# Side-chain chemistry at an antibody interface with a BspA family protein

This site posed a problem of mixed chemistry: exposed aromatic and aliphatic side chains, mostly on loops, lay beside lysines and open backbone groups, so a binder had to cover nonpolar surface without stranding polar atoms. The target was a BspA family leucine-rich repeat surface protein from Mycoplasma capricolum, possibly a single domain of it, and the binder was an antibody Fv. All structures and binding effects were computed and, however plausible, remain unmeasured predictions.

Target: MTIVQKNTKKVPKHLPLKINSLDETFKGLKSEKIENLEKWDTKNIKFLTKTFVDTDNFNQSINSWDVSNVIDMTKAFAGAKKFNIKFKFLRYIKG

Starting design: VH: QVQLQESGPGLVQPSQSLSITCTVSGFSVTDYNVHWVRQSPGKGLEWLGVIREADVIFYNAAFISRLSISKDNSKSQVFFKMNSLQTNDTAIYFCVRADKDTQSLAYWGQGTLVTVSA VL: DVLMTQTPLSLPVSLGDQASISCRSSQTFTELEAKYLIEWYLQKPGQSPKLLIYKLSNRASGVPDRFSGSGSGTDFTLKISRVEAADLGVYYCFQGRIPSRTFGGGTKLEIK

This is the structural model for those sequences.
């Protein structure tokens, strides 16, 4: 379920708390960064399936994301050509 | 044919570091998630961490302060390093490739025994 | 962390018996969560663990249909309808939530 266009550079500052899935949300993204993405409260997210699959240039830190309730991250970063591990989310979300 | 093989030091002294190399064949480490699991008499099977297909790493919270996982795609190798070993870190250490679709722990290496003794 | 407590620790059986292995989690899994996160592994003597059941109730490739997994909430069960000699070994339940992925303590299925 692809939600955003490939050239998206900005999302709403607030992620509605009823949203529990980001499945394919940023599939095929061409943008390097998306304004406000790092500000999203992700505590209610259960699904990150293919969220950043086949992205060309995306390489933004999302260390602020709480992914402790995620139950599926299958292929979340598959084919992410420029993405690397600059972030440590879930290293110590809550002790 | 999917294969994983762990190579470790066998014997390590307390307070030293452990390095294990997982050499793989039949798949690319860029495309698949590789997990580390250990098995000890005192604690049974313990999941230690995963390096994912895009080099995103998750660690078991109990090990995160002393564990580092990395890989070298050109060598078809995944590396496991754990600092500050104690005798209760004596275990068989496995590298495990996840199934691409289900993410289950489907393909296990044979394991390498690491003994921590003075 | 999610603790996975298996009972019994040892399950002596005669060949052909039904066997039932229980796994209880310290945290509740909704029906949806269990279908993503609950797995079972079998380790035969001298071998690495092998995937037996994934996504709560699905048999891995090559696993006979006499194996079945079920459960919800905190209670999960592996059943073997007719035990064969090839089924002997240690069974581990597993929950796959990152970063707290945990195995049960194991249940040894053995001949009485």
């Amino acid at each position: 379920m692809t939600i955003v266009q490939k050239n998206t550079k900005k999302v709403p500052k607030h992620l509605p708390l009823k949203i529990n899935s980001l499945d394919e949300t940023f599939k095929g993204l061409k943008s390097e960064k998306i304004e406000n993405l790092e500000k999203w409260d992700t505590k209610n997210i259960k699904f990150l399936t293919k969220t950043f699959v086949d992205t060309d240039n995306f390489n933004q830190s999302i260390n602020s994301w709480d992914v402790s309730n995620v139950i599926d991250m299958t292929k979340a970063f598959a084919g992410a050509k420029k993405f690397n591990i600059k972030f440590k989310f879930l290293r110590y979300i809550k002790g | 044919q999917v294969q994983l093989q762990e190579s470790g030091p066998g014997l390590v002294q307390p307070s030293q570091s452990l390095s294990i190399t997982c050499t793989v064949s039949g798949f690319s480490v860029t495309d698949y998630n590789v997990h580390w699991v250990r098995q000890s008499p005192g604690k049974g099977l313990e999941w230690l961490g995963v390096i994912r297909e895009a080099d995103v790493i998750f660690y078991n919270a109990a090990f995160i302060s002393r564990l580092s996982i990395s890989k070298d795609n050109s060598k078809s190798q995944v590396f496991f390093k754990m600092n500050s070993l104690q005798t209760n870190d004596t275990a068989i250490y496995f590298c495990v490739r996840a199934d691409k679709d289900t993410q289950s722990l489907a393909y296990w290496g044979q394991g390498t025994l690491v003994t921590v003794s003075a | 962390d999610v603790l996975m407590t298996q009972t019994p620790l040892s399950l002596p059986v005669s060949l052909g018996d039904q066997a039932s292995i229980s796994c209880r989690s310290s945290q509740t899994f909704t029906e949806l969560e269990a279908k993503y996160l609950i797995e079972w592994y079998l380790q035969k003597p001298g071998q690495s663990p092998k995937l037996l059941i994934y996504k709560l109730s699905n048999r891995a490739s090559g696993v006979p249909d006499r194996f079945s997994g079920s459960g919800s909430g905190t209670d999960f069960t592996l059943k073997i309808s007719r035990v064969e000699a090839a089924d002997l070994g240690v069974y581990y339940c597993f929950q796959g939530r990152i970063p707290s992925r945990t195995f049960g303590g194991g249940t040894k299925l053995e001949i009485k």

Numbering is sequential along each chain. Antibody residues are marked heavy or light; all others belong to the target.

## 1. Heavy R52Q/A54N

Heavy R52Q/A54N ranked far lower than the starting design and was dropped. In CDR-H2, heavy Arg52 had packed against Met73 and hydrogen-bonded to its backbone, while heavy Ala54 grazed Phe77 and Phe83. The variant had no reliable pose. Glutamine may have lacked the reach, or asparagine may have suited the aromatic surroundings poorly.

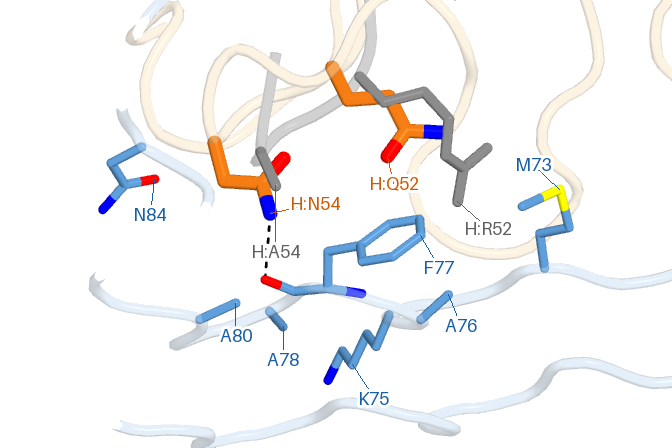
Heavy R52Q/A54N near Met73, Phe77 and Asn84, with old side chains gray, new ones orange and target residues blue. Here and below, any dashes link polar atoms that lie close in one sampled model; the discussion ignores those that don't recur across predictions.

## 2. Heavy E53Q/K100G and light E33D

Heavy E53Q/K100G with light E33D was predicted to weaken binding and was not kept. Heavy Glu53 had rested on Ala78, heavy Lys100 had lain against Lys75, and light Glu33 had formed a salt bridge with Lys46. Without a dependable new pose, the cause remained unclear.

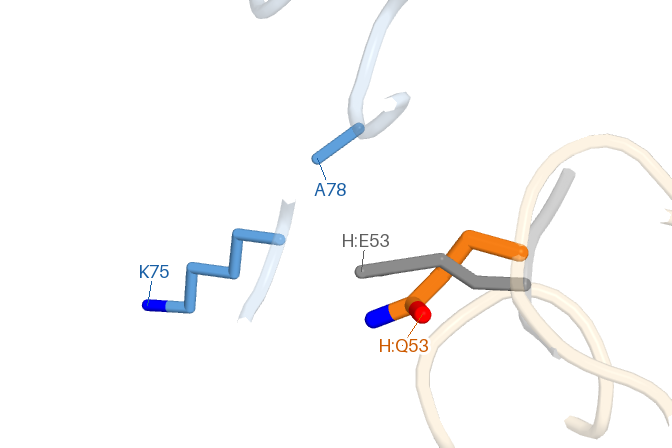
Heavy E53Q beside Lys75 and Ala78.

## 3. Light L32F/I98E

Light L32F/I98E ranked far worse and was discarded. Light Leu32 had packed on Phe47, and light Ile98 had skimmed Val67 and Ser68. The variant could not be placed confidently; extra bulk in CDR-L1 or a charge near nonpolar surface may have interfered.

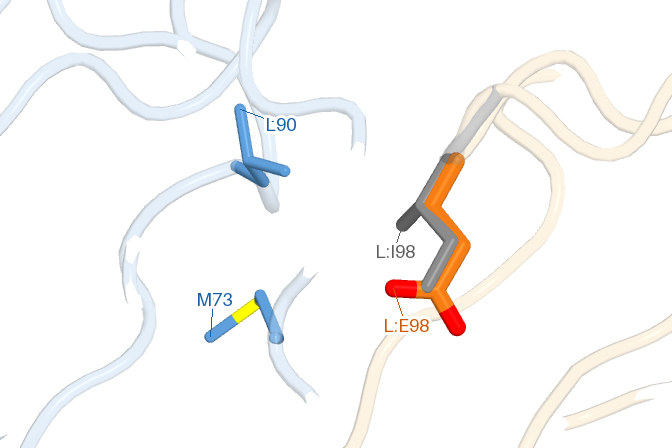
Light I98E near Met73 and Leu90, overlaid on the earlier pose.

## 4. Light Y36K/I98V

Light Y36K/I98V was a far poorer predicted binder and was set aside. Light Tyr36 had covered Phe47, Ile71 and Asp72, whereas light Ile98 was peripheral. No clear pose emerged, but a flexible, charged lysine was probably a poor substitute for the broad ring.

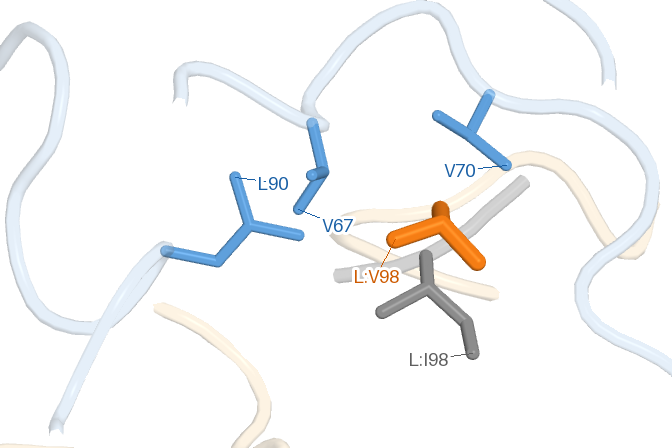
Light I98V near Val67, Val70 and Leu90, overlaid on the earlier pose.

## 5. Heavy E53P/D101N

Heavy E53P/D101N ranked far lower and was rejected. Heavy Glu53 had contacted Ala78, and heavy Asp101 had paired with Lys75. The new pose was uncertain. Proline may have distorted CDR-H2, while asparagine lacked the charge for a salt bridge.

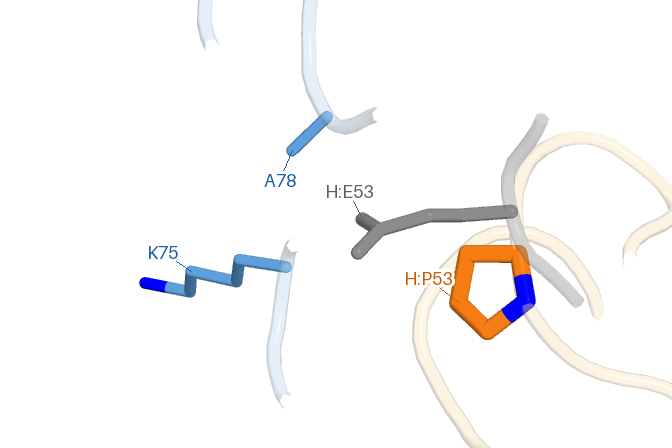
Heavy E53P beside Lys75 and Ala78.

## 6. Heavy V56L and light Y36V

Heavy V56L with light Y36V was predicted to bind far more weakly and was dropped. Heavy Val56 had nestled among Phe77, Phe83, Phe87 and Phe89. No trustworthy pose resulted: leucine may have crowded this cluster, or valine may have exposed the patch that light Tyr36 had covered.

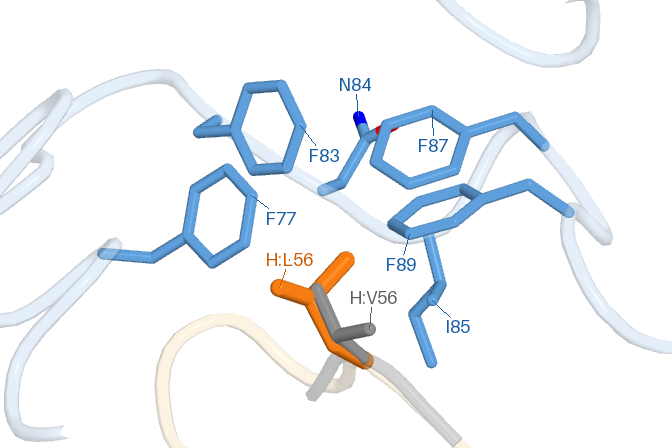
Heavy V56L among Phe77, Phe83, Phe87 and Phe89, overlaid on the earlier pose.

## 7. Heavy E53Y/A54I and light R97Y

Heavy E53Y/A54I with light R97Y ranked far worse, leaving the starting design in place. Heavy Glu53 and Ala54 had sat by Ala78 and Phe83, respectively, and light Arg97 had brushed Ser68 and Val70. The pose became unreliable, perhaps because CDR-H2 could not accommodate larger neighboring side chains.

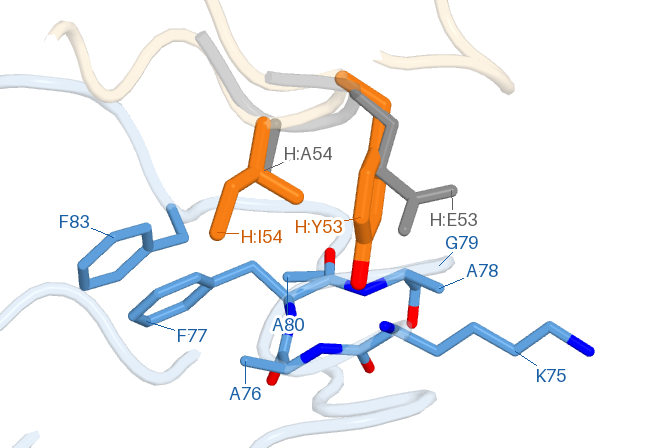
Heavy E53Y/A54I near Phe77, Ala78 and Phe83, overlaid on the earlier pose.

## 8. Heavy T30S/D55N

Heavy T30S/D55N ranked higher and became the best design so far. Heavy position 30 made no stable target contact with either side chain. Heavy Asp55 had grazed Ile85, and the neutral asparagine also brushed Asn84 and Lys86. Heavy Phe58 gained packing on Phe87 and light Pro99 on Phe89, while heavy Arg52 lost its packing on Met73. A small resettling against the aromatic cluster may have explained the gain.

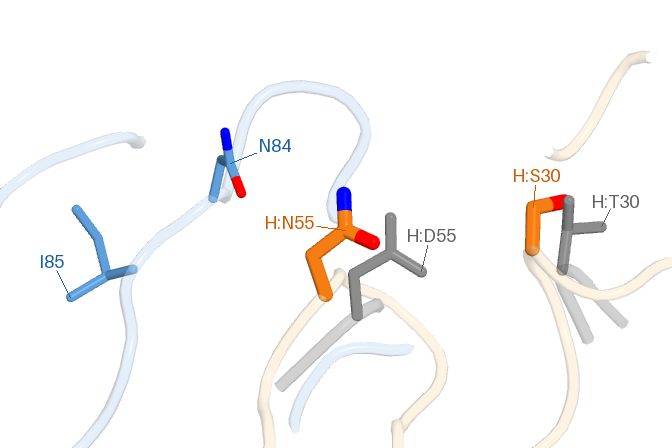
Heavy T30S/D55N, shown with Asn84 and Ile85.

## 9. Heavy R52M/K100E

Heavy R52M/K100E was predicted to strengthen binding and was carried forward. Heavy Met52 packed on Phe77, replacing the arginine's hydrogen bond to the Met73 backbone. Heavy Glu100 stayed against Lys75 and formed a salt bridge with it, while heavy Asp101 lost its own. Heavy Glu53 gained packing on Ala78 but lost hydrogen bonds to the Ala76 and Phe77 backbone. Either nonpolar packing or removal of positive charge near Lys75 could have helped.

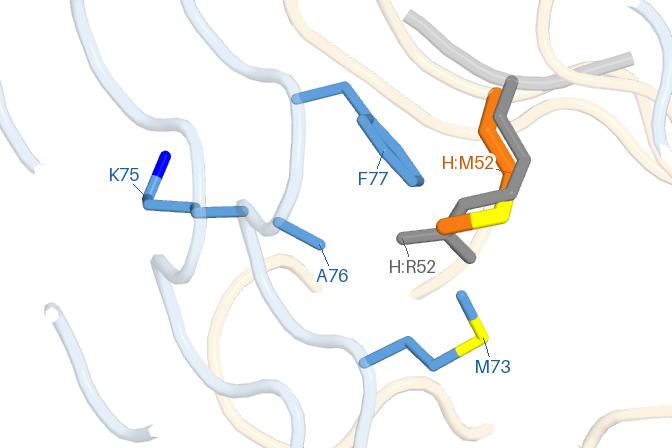
Heavy R52M beside Met73, Lys75 and Phe77.

## 10. Light L37I/R97K

Light L37I/R97K ranked about level with the best design so far and was not adopted. Light Ile37 packed on Ile71 as leucine had. Light Arg97 had been close to the like-charged Lys46, whereas lysine packed against and hydrogen-bonded to Asn69. Light Ile98 gained a backbone hydrogen bond with Val70, and light Glu33 gained contact with Ile71 as light Leu32 lost it. These exchanges apparently brought no net benefit.

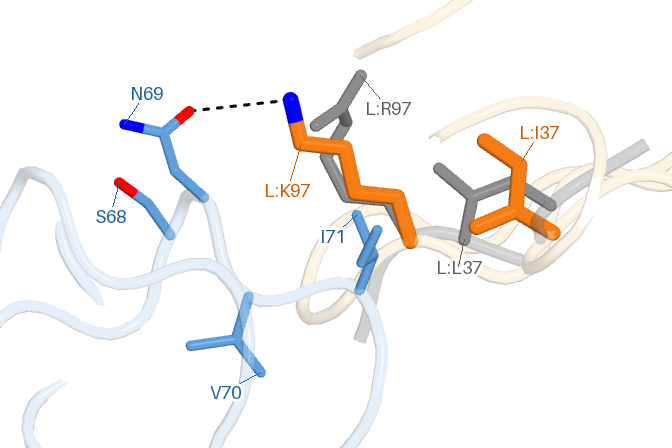
Light L37I/R97K beside Asn69, Val70 and Ile71.

## 11. Heavy A54Y/Q103Y and light Y36S

Heavy A54Y/Q103Y with light Y36S ranked far lower and was discarded. Heavy Ala54 had packed on Phe83, heavy Gln103 on Thr74, and light Tyr36 on its usual patch. With no credible pose, crowding by the new rings could not be distinguished from loss of the old one.

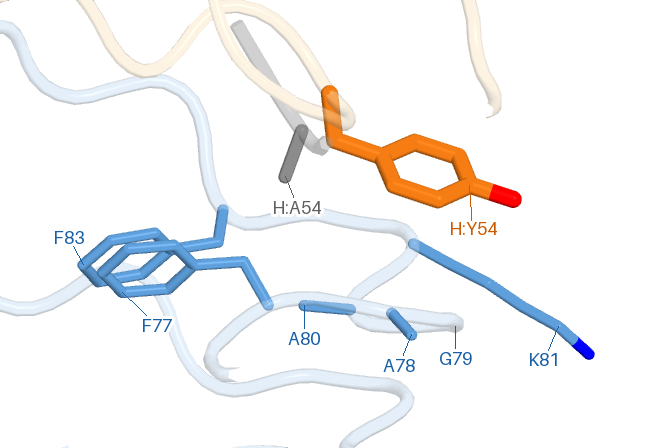
Heavy A54Y near Phe77, Ala78 and Phe83.

## 12. Heavy E53P and light Y36D

Heavy E53P with light Y36D was a far poorer predicted binder and was rejected. Heavy Glu53 had lain against Phe77 and Ala78. The pose was again unresolved. Besides possible strain from proline, aspartate removed the light Tyr36 ring and may have repelled Asp72.

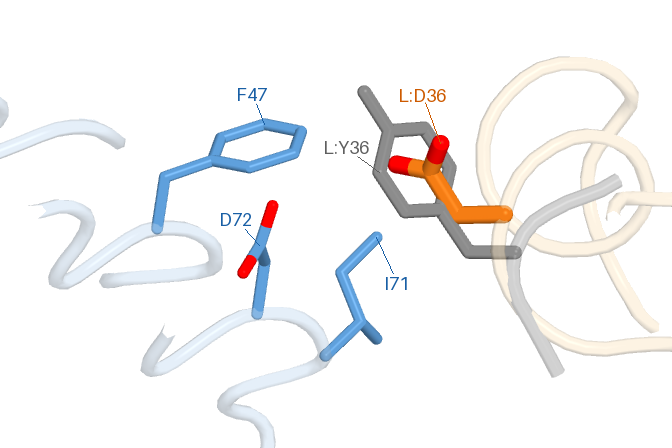
Light Y36D beside Phe47, Ile71 and Asp72.

## 13. Heavy F58I/Q103L

Heavy F58I/Q103L was predicted to bind more weakly and was not retained. Heavy Phe58 had spanned Val67, Met73 and Phe87, but isoleucine reached only Met73. Heavy Leu103 preserved the packing on Thr74, making the lost aromatic coverage the likelier cause.

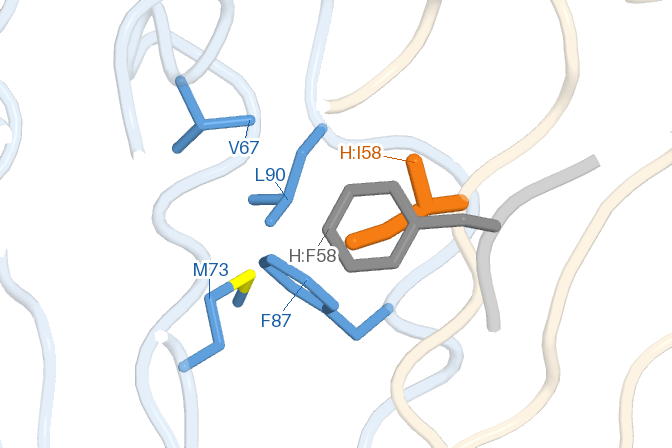
Heavy F58I near Val67, Met73 and Phe87.

## 14. Light R97Y/I98D

Light R97Y/I98D ranked worse and was dropped. Light Tyr97 removed the like charge near Lys46, hydrogen-bonded to Asn69 and packed on Ile71. Light Ile98, however, had packed on Met73, which aspartate only grazed. Placing a carboxylate beside nonpolar surface plausibly outweighed the new contacts.

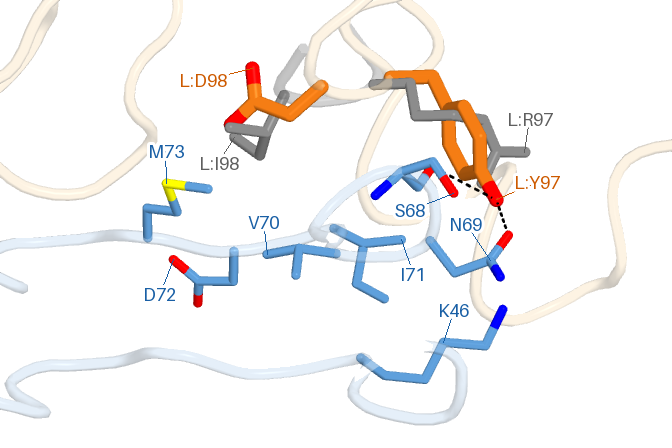
Light R97Y/I98D near Lys46, Asn69, Ile71 and Met73.

## 15. Heavy Y59H/E100G and light E33D

Heavy Y59H/E100G with light E33D was a better predicted binder and was kept. Heavy His59 brushed Arg91, where tyrosine had made no lasting contact. Heavy Gly100 gave up the packing and salt bridge with Lys75, while light Asp33 preserved the bridge to Lys46. Light Arg97 gained a hydrogen bond to the Asn69 backbone. These contacts did not clearly explain the gain. Heavy Gly100 and light Asp33 had also appeared in step 2, suggesting that heavy E53Q or the different background mattered there.

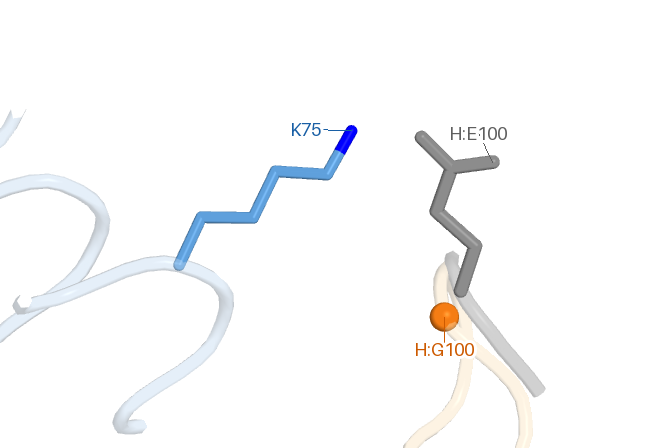
Heavy E100G beside Lys75.

## The final design and the target's preferences

The best design overall came from step 15 and carried heavy T30S/R52M/D55N/Y59H/K100G and light E33D. It ranked far higher than the start, with moderate confidence in its modelled interface.

Final design: VH: QVQLQESGPGLVQPSQSLSITCTVSGFSVSDYNVHWVRQSPGKGLEWLGVIMEANVIFHNAAFISRLSISKDNSKSQVFFKMNSLQTNDTAIYFCVRADGDTQSLAYWGQGTLVTVSA VL: DVLMTQTPLSLPVSLGDQASISCRSSQTFTELDAKYLIEWYLQKPGQSPKLLIYKLSNRASGVPDRFSGSGSGTDFTLKISRVEAADLGVYYCFQGRIPSRTFGGGTKLEIK

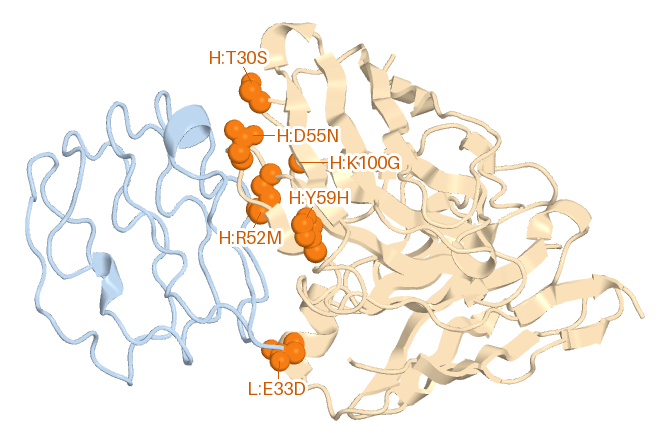
The final complex, with the target pale blue, the binder pale orange and side chains differing from the start as orange spheres.

Because mutations were always combined, preferences at single positions were inferences. The predictions favored nonpolar coverage from CDR-H2: heavy Met52 on Met73, a small heavy Ala54 on Phe83, a compact heavy Val56 against Phe77 and Phe87, and an aromatic heavy Phe58 over Val67 and Met73. Heavy Glu53 lay on Phe77 and Ala78, and heavy Gln103 on Thr74. In the light chain, they favored the Tyr36 ring flanked by aliphatic residues at 32 and 37, covering the target's Phe47 and Ile71, with an acid at light 33 for Lys46. A salt bridge to Lys75 appeared dispensable.

The predictions argued against replacing light Tyr36 or heavy Glu53, enlarging heavy Ala54 or Val56, shrinking heavy Phe58, or placing an acid at light 98.